# Designing a minibinder against a viral DUF1937 protein

The surface this binder covers, on a DUF1937 domain-containing protein from a viral metagenome, combines helical and strand segments in a largely hydrophobic patch with charged edges. The structures and binding changes described here are computational predictions, not experimental observations.

Target sequence: MEKTSEITYLASVYFSPDWKVKEHRYNLACQACNFLIRDENIMVFSPIVHWHHVSVRFGIPGDYQTWKEYNGRMIELLSSFTILLTNDWEESKGGADELEYAQLLGKPIKTLKHLKNNKFKLLD

Starting binder: NEEEEKARKLAKKIKSGELTDKDVSDIDEETIEELIRIMFKTTRDKKIIHKLFKIVNKFFDKEDEN

A model of the two together, with the target as the first chain:
Amino acid sequence: MEKTSEITYLASVYFSPDWKVKEHRYNLACQACNFLIRDENIMVFSPIVHWHHVSVRFGIPGDYQTWKEYNGRMIELLSSFTILLTNDWEESKGGADELEYAQLLGKPIKTLKHLKNNKFKLLD
Amino acid sequence: NEEEEKARKLAKKIKSGELTDKDVSDIDEETIEELIRIMFKTTRDKKIIHKLFKIVNKFFDKEDEN
Repeated sequence: MEKTSEITYLASVYFSPDWKVKEHRYNLACQACNFLIRDENIMVFSPIVHWHHVSVRFGIPGDYQTWKEYNGRMIELLSSFTILLTNDWEESKGGADELEYAQLLGKPIKTLKHLKNNKFKLLD
Repeated sequence: NEEEEKARKLAKKIKSGELTDKDVSDIDEETIEELIRIMFKTTRDKKIIHKLFKIVNKFFDKEDEN
């Protein structure tokens, strides 16, 4: 068989009542996706990169509960789960819940460590 | 292997709350990778996972300092 299509779900910290923090986290998710695509040749879906501008432009709340069902279905559909590990990971309201769901589904789980100067290292 | 054995001991200490700074002072990256793998297979406890990530973050903060 066959891993005919492998796309990883990238989980990262996003929501903040401070729009500057939220924009920073969006930008970091974009940089992580660029690294995965260009340096690791990994197909990636980030709900943050995908929906941030729609959420902001049309006022859809960006919190975990609003997107929980959508993101859960994406975790189900995609072949693996990758954590963008930043020093503020524990501030994520949904990160641990999404990780737990991926574990229950038996998804391969990877950790992408964010380093100084916006460098990244894929662990695993 | 040696890294896997070290990682297993660390995983037990993280889960028990007995981990000390000395336990993590001499960890290499291969042991960190094994630790992550073991922890994701053996626990879904949010508090334990947060402790794991703090250890990983601290390790790489040291590496960034060179």

Binder residues run from 1 to 66, and every higher number belongs to the target. The binder's third and fourth helices place F40 and F53 over target I83, L85, L99 and I109. On one side lie the acidic E90, D97 and E100, and on the other K113 and K121. Each design is made from, and compared with, the best so far, called the template.

## 1. R44G and H50K

This design underperforms the starting template in silico. Binder R44, in the loop between the contact helices, rests against target E100, Q103 and L104, whereas glycine only grazes Q103. K50 keeps the histidine's contact with E90. The vacated loop surface is a plausible cost, though the edits are not separated.

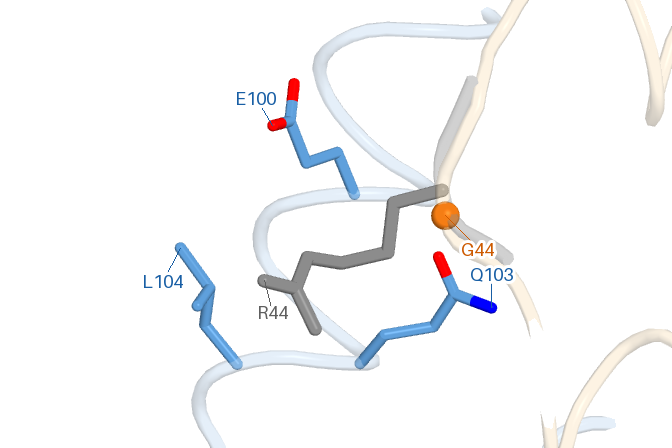
R44G beside target E100, Q103 and L104, with the old side chain gray, the new one orange and target residues blue. Throughout, dashed lines are the polar contacts of just the one model drawn; the text goes by what most predictions agree on, which may be fewer bonds.

## 2. I36R, R44N and D61F

The model finds this design far less likely to bind, and cannot place it reliably. Previously, I36 lay against target L123, R44 covered E100, Q103 and L104, and D61 brushed N87. Without trustworthy new contacts, no single edit can be blamed.

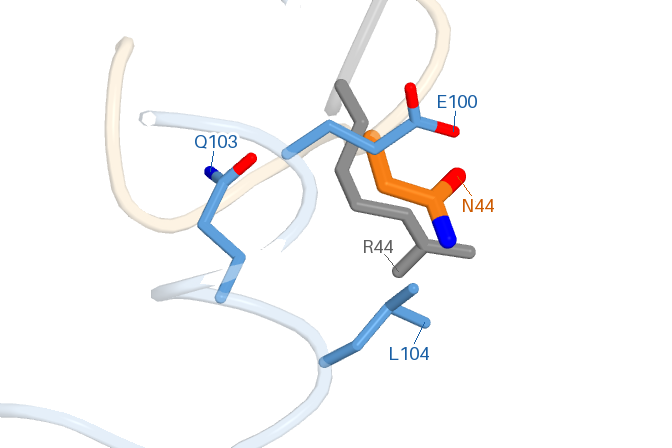
R44N with target E100, Q103 and L104.

## 3. E29D and K46M

These edits are predicted to bind worse. The shorter D29, in helix 3, loses the salt bridge to target K121. M46, in helix 4, lies against A96, L99 and E100 but cannot pair with D97 as lysine did. Added hydrophobic contact apparently fails to repay the lost charge pairing.

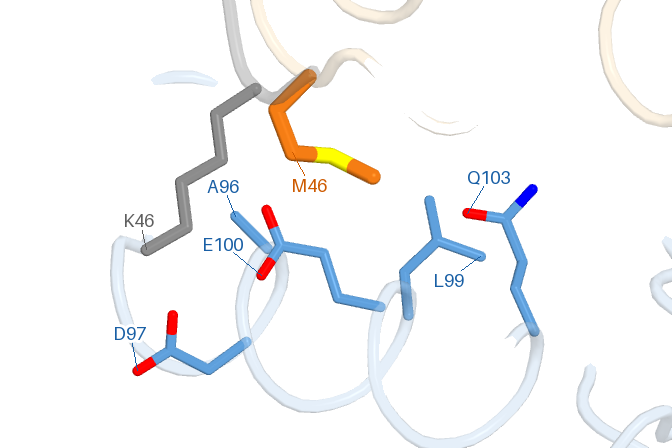
K46M among target A96, D97, L99, E100 and Q103.

## 4. M39L, T43L and N57L

A much weaker binder is expected, and its placement is uncertain. M39 had no lasting target contact, while T43 hydrogen-bonded through its backbone to Q103. N57 bonded to K113 and the T86 backbone, which a leucine side chain cannot do, so lost polar contacts are one possible cause.

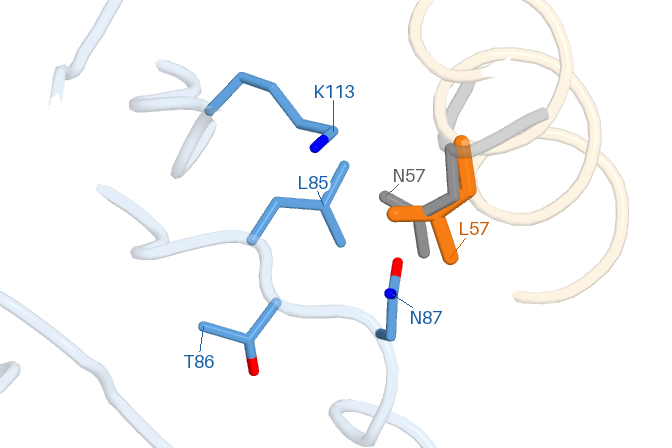
N57L near target L85, T86, N87 and K113.

## 5. F40H and I49L

Predicted binding is essentially unchanged. H40 gives up target I83 but retains L99, I109 and the backbone hydrogen bond to Q103. L49 loosens against L99, while K46 gains a salt bridge to E100. Position 40 seems to tolerate a more polar ring, but the template stays.

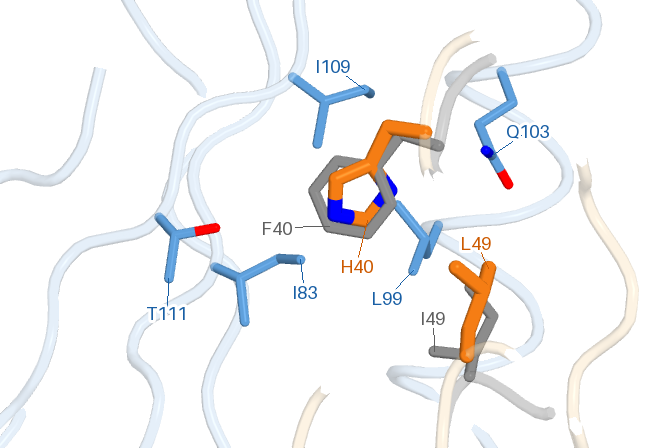
F40H and I49L facing target I83, L99, Q103, I109 and T111.

## 6. E33D, K46E and F60L

This combination is expected to be a weaker binder. Its position on the target shifts, and D33 forms salt bridges with K113 and K121. However, E46 loses D97 and puts a negative charge near an acidic patch. L60 reaches L85 and K113 but leaves L115, K121 and L123, which the phenylalanine covered. Either loss could outweigh the new pairing.

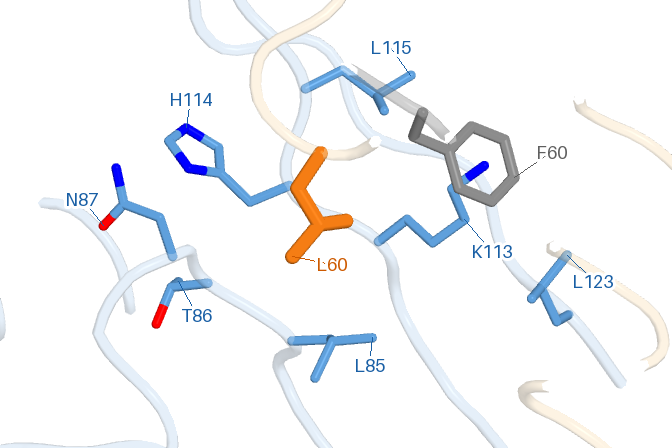
F60L with target L85, K113, L115, L123 and their neighbors.

## 7. I36R and R44H

In silico, the pair underperforms the template. R36 adds hydrogen bonds to target T111 and the backbones of I109, L123 and D124, and H44 keeps arginine's partners. Elsewhere, I49 loses L99 and F60 loses L115. Perhaps accommodating a long, charged residue at 36 disturbs the hydrophobic fit.

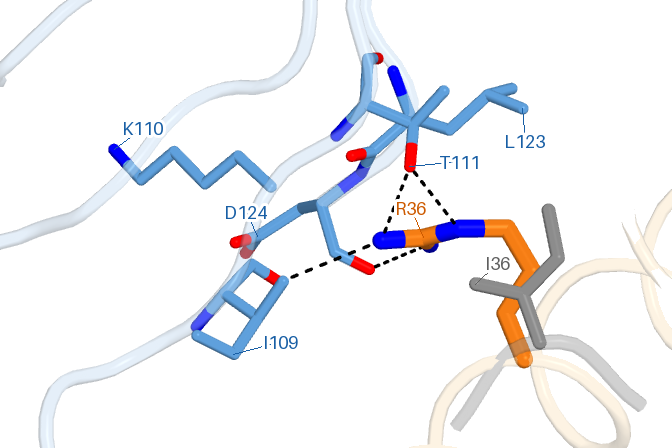
I36R beside target I109, K110, T111, L123 and D124.

## 8. I14V and K46R

By the model, this design is about as likely to bind as the template. Position 14, in helix 1, makes no lasting target contact with either residue. R46 keeps the D97 salt bridge and extends its broad guanidinium group to E100. The chemistry suits this acidic patch, but brings no clear gain here.

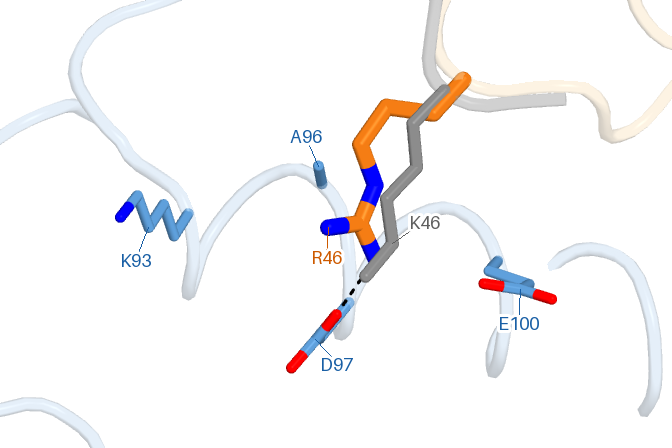
K46R facing target K93, A96, D97 and E100.

## 9. R44F and D61T

Binding is predicted to be far worse. F44 retains target Q103 and L104 but not E100, and T61 loses the faint contact with N87. Binder N57 also releases L85 and the T86 backbone. These modest changes do not fully explain so large a drop.

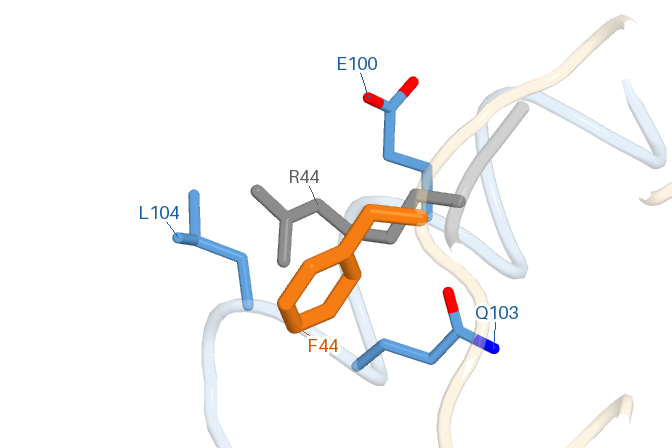
R44F against target E100, Q103 and L104.

## 10. E29T and D61P

The design underperforms heavily in silico. T29 loses the salt bridge to target K121. P61 touches L115, but proline lacks the amide hydrogen a helix needs and may distort helix 4. Consistent with that, I49 separates from L99 and N57 from N87.

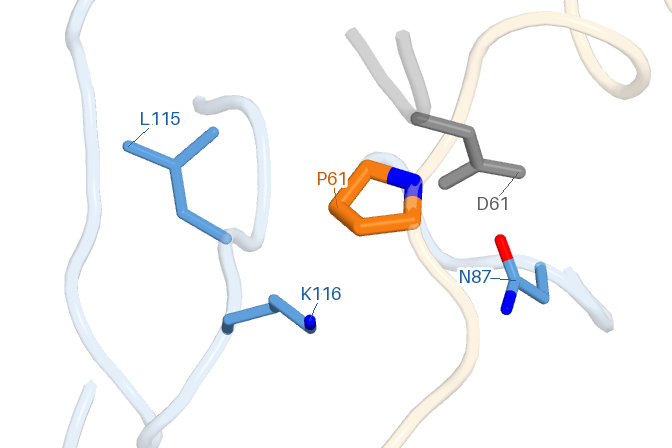
D61P near target N87, L115 and K116.

## 11. E33Q and F40M

The expected binding strength stays about level. Q33 settles against target L123, which glutamate only skimmed. M40 loses I83 but keeps L99, I109 and the backbone bond to Q103, while I49 slips off L99. An aromatic ring appears dispensable at 40.

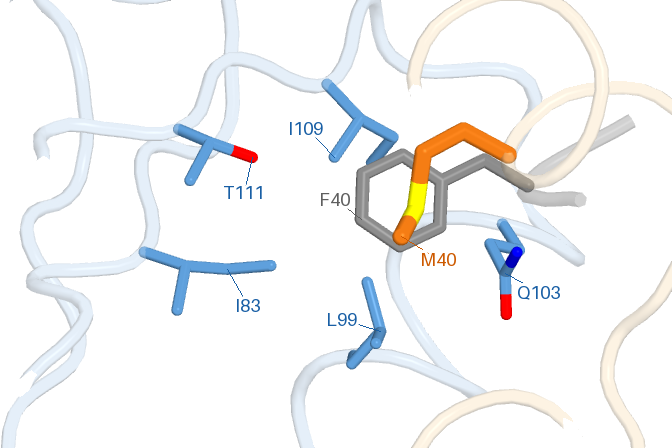
F40M over target I83, L99, Q103, I109 and T111.

## 12. F40Y and N57H

This design performs on a par with the template in silico. Y40 preserves phenylalanine's contacts and adds a hydrogen bond to target T111. H57 lies along L85, T86, N87 and K113, trading the K113 hydrogen bond for one to N87. Meanwhile I49 loses L99 and F53 loses I83, possibly cancelling the gains.

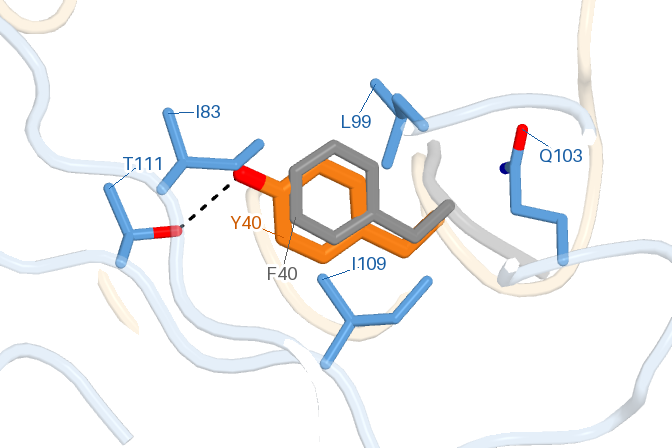
F40Y with target I83, L99, Q103, I109 and T111.

## 13. E29Q, K46R and F60L

Together these are less likely to bind, by the model. Neutral Q29 replaces the salt bridge to target K121 with a hydrogen bond, and the smaller L60 misses L115. R46 again pairs with D97 and E100. Since it was tolerated in design 8, suspicion falls on positions 29 and 60.

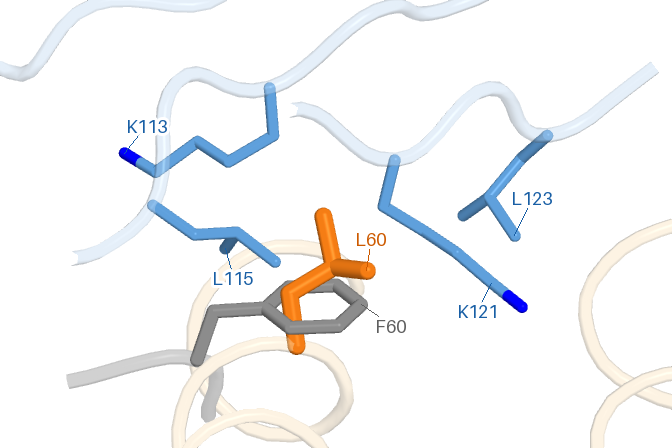
F60L beside target K113, L115, K121 and L123.

## 14. R37K, K46R and H50N

This design is predicted to bind better. R46 bridges target D97 and E100, N50 maintains contact with E90, and K37 gives up the salt bridge to D124. N57 also releases L85 and the T86 backbone. Because K46R brought no clear gain in design 8, the improvement may depend on its companions, though the contacts do not show how. All three edits enter the template.

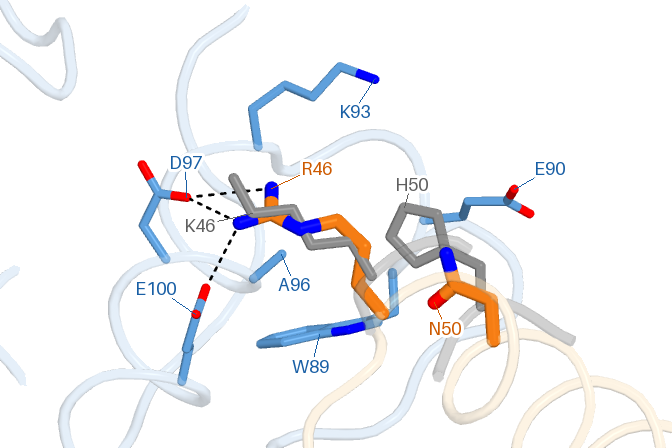
K46R and H50N facing target W89, E90, K93, A96, D97 and E100.

## 15. K22Q, K58A and D64E

Against the new template, predicted binding hardly changes. Positions 22 and 58 have no persistent target contact before or after. The longer E64 keeps the hydrogen bond to the K116 backbone, adds one from its own backbone and reaches L115. Either acid seems adequate here, and the edits are not kept.

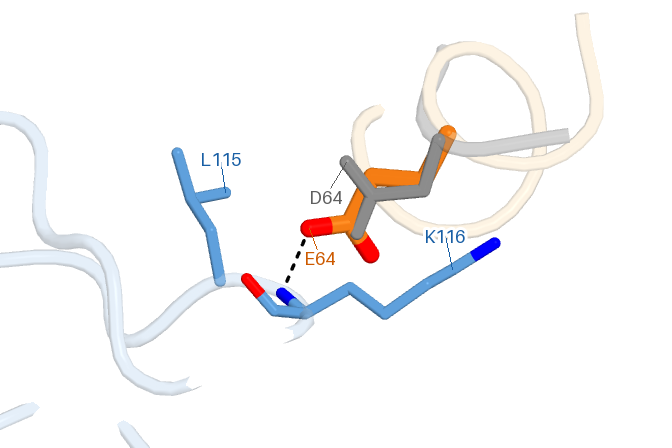
D64E next to target L115 and K116.

## 16. F60L and D64G

This is expected to be a much weaker binder. L60 again falls short of target L115, while G64 loses the hydrogen bond to K116 and only brushes L115 and N117. Both edits remove bulk from the end of helix 4, and glycine may also fray it.

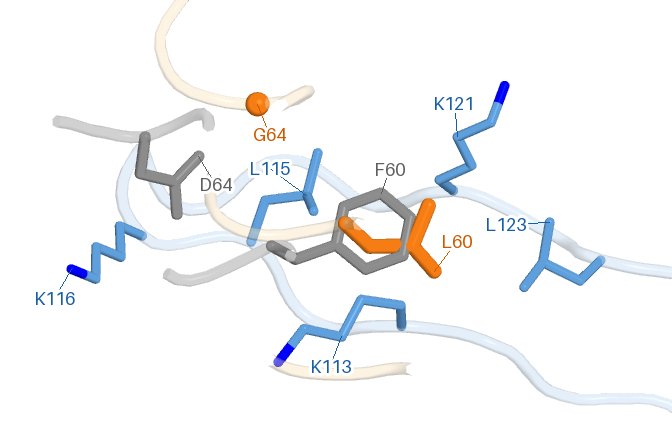
F60L and D64G near target K113, L115, K116, K121 and L123.

## 17. F40I and R44Q

The model rates binding about as likely as before. I40 keeps target I109 and the backbone bond to Q103 but leaves I83 and L99. Q44 holds Q103 and loses L104, while N57 regains the T86 backbone. Neither the ring at 40 nor the charge at 44 appears essential.

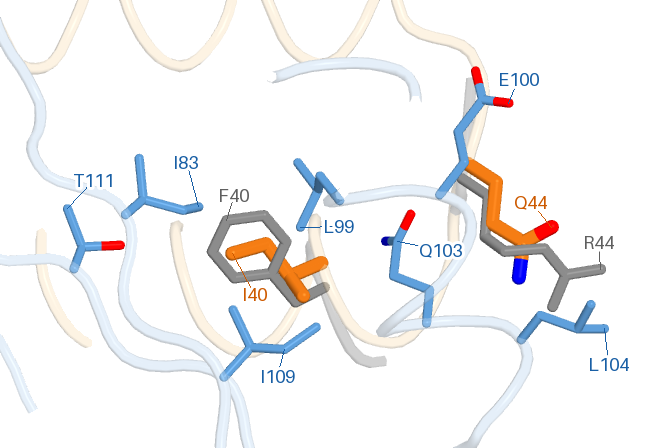
F40I and R44Q with target I83, L99, Q103, L104, I109 and nearby residues.

## 18. I36L and N57H

The pair outperforms the template in silico. L36 preserves hydrophobic contact with target L123. H57 exchanges the K113 hydrogen bond for one to N87 and lies against L85, N87 and K113, plausibly filling this partly polar site better. E29 gains L123, although D64 loses its bond to K116. N57H gave no net gain alongside F40Y, so neither edit earns sole credit. Both are carried forward.

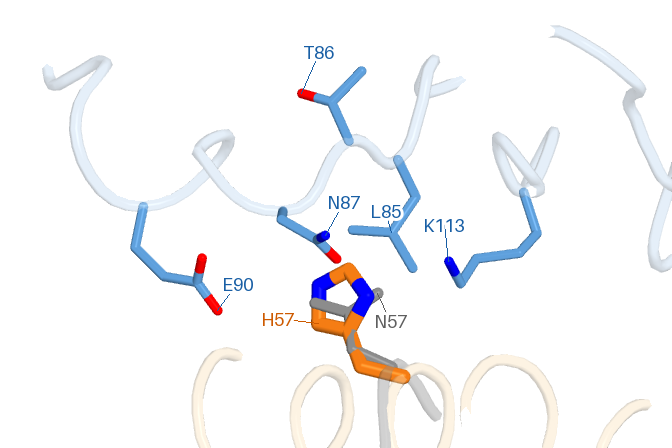
N57H among target L85, T86, N87, E90 and K113.

## 19. R44T, I49L and N66Q

Binding is predicted to be much the same. T44 keeps target E100 and Q103 but misses L104, L49 again loosens against L99, and the terminal residue makes no lasting contact either way. These peripheral losses seem tolerable, and the template stands.

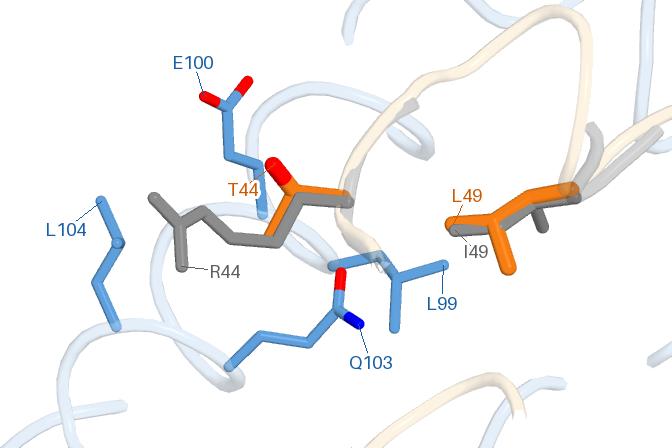
R44T and I49L beside target L99, E100, Q103 and L104.

## What the target wants

The best design is design 18, which carries I36L, R37K, K46R, H50N and N57H and is predicted to bind better than the start, with a confidently modelled interface.

Final binder: NEEEEKARKLAKKIKSGELTDKDVSDIDEETIEELLKIMFKTTRDRKIINKLFKIVHKFFDKEDEN

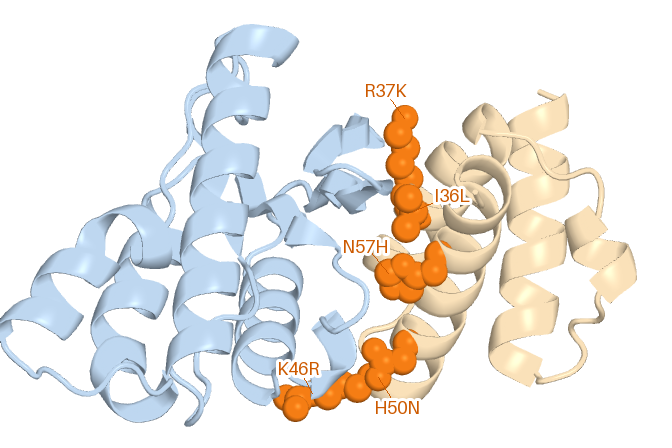
The final complex, with the target pale blue, the binder pale orange and side chains that differ from the start as orange spheres.

The predictions favor a hydrophobic center. Binder F53, never edited, covers target I83, L85 and W89, with V56 against L85 and L36 against L123. Position 40 accepts varied side chains, all preserving its backbone bond to Q103. F60 looks less forgiving, since every design with leucine there fares worse.

Around that center, they favor complementary charge and polarity: glutamate at 29 for target K121, a basic residue at 46 for D97 and E100, histidine at 57 beside N87, and an acid at 64 near K116. N50 serves beside E90, and position 44 tolerates glutamine or threonine in place of arginine.

They argue against arginine at 36, loss of positive charge at 46, glycine at 44 or 64, and replacing E29 or D61, although each was tested only alongside other edits. Extra hydrogen bonds and salt bridges do not reliably improve predicted binding, particularly when hydrophobic contacts are lost elsewhere.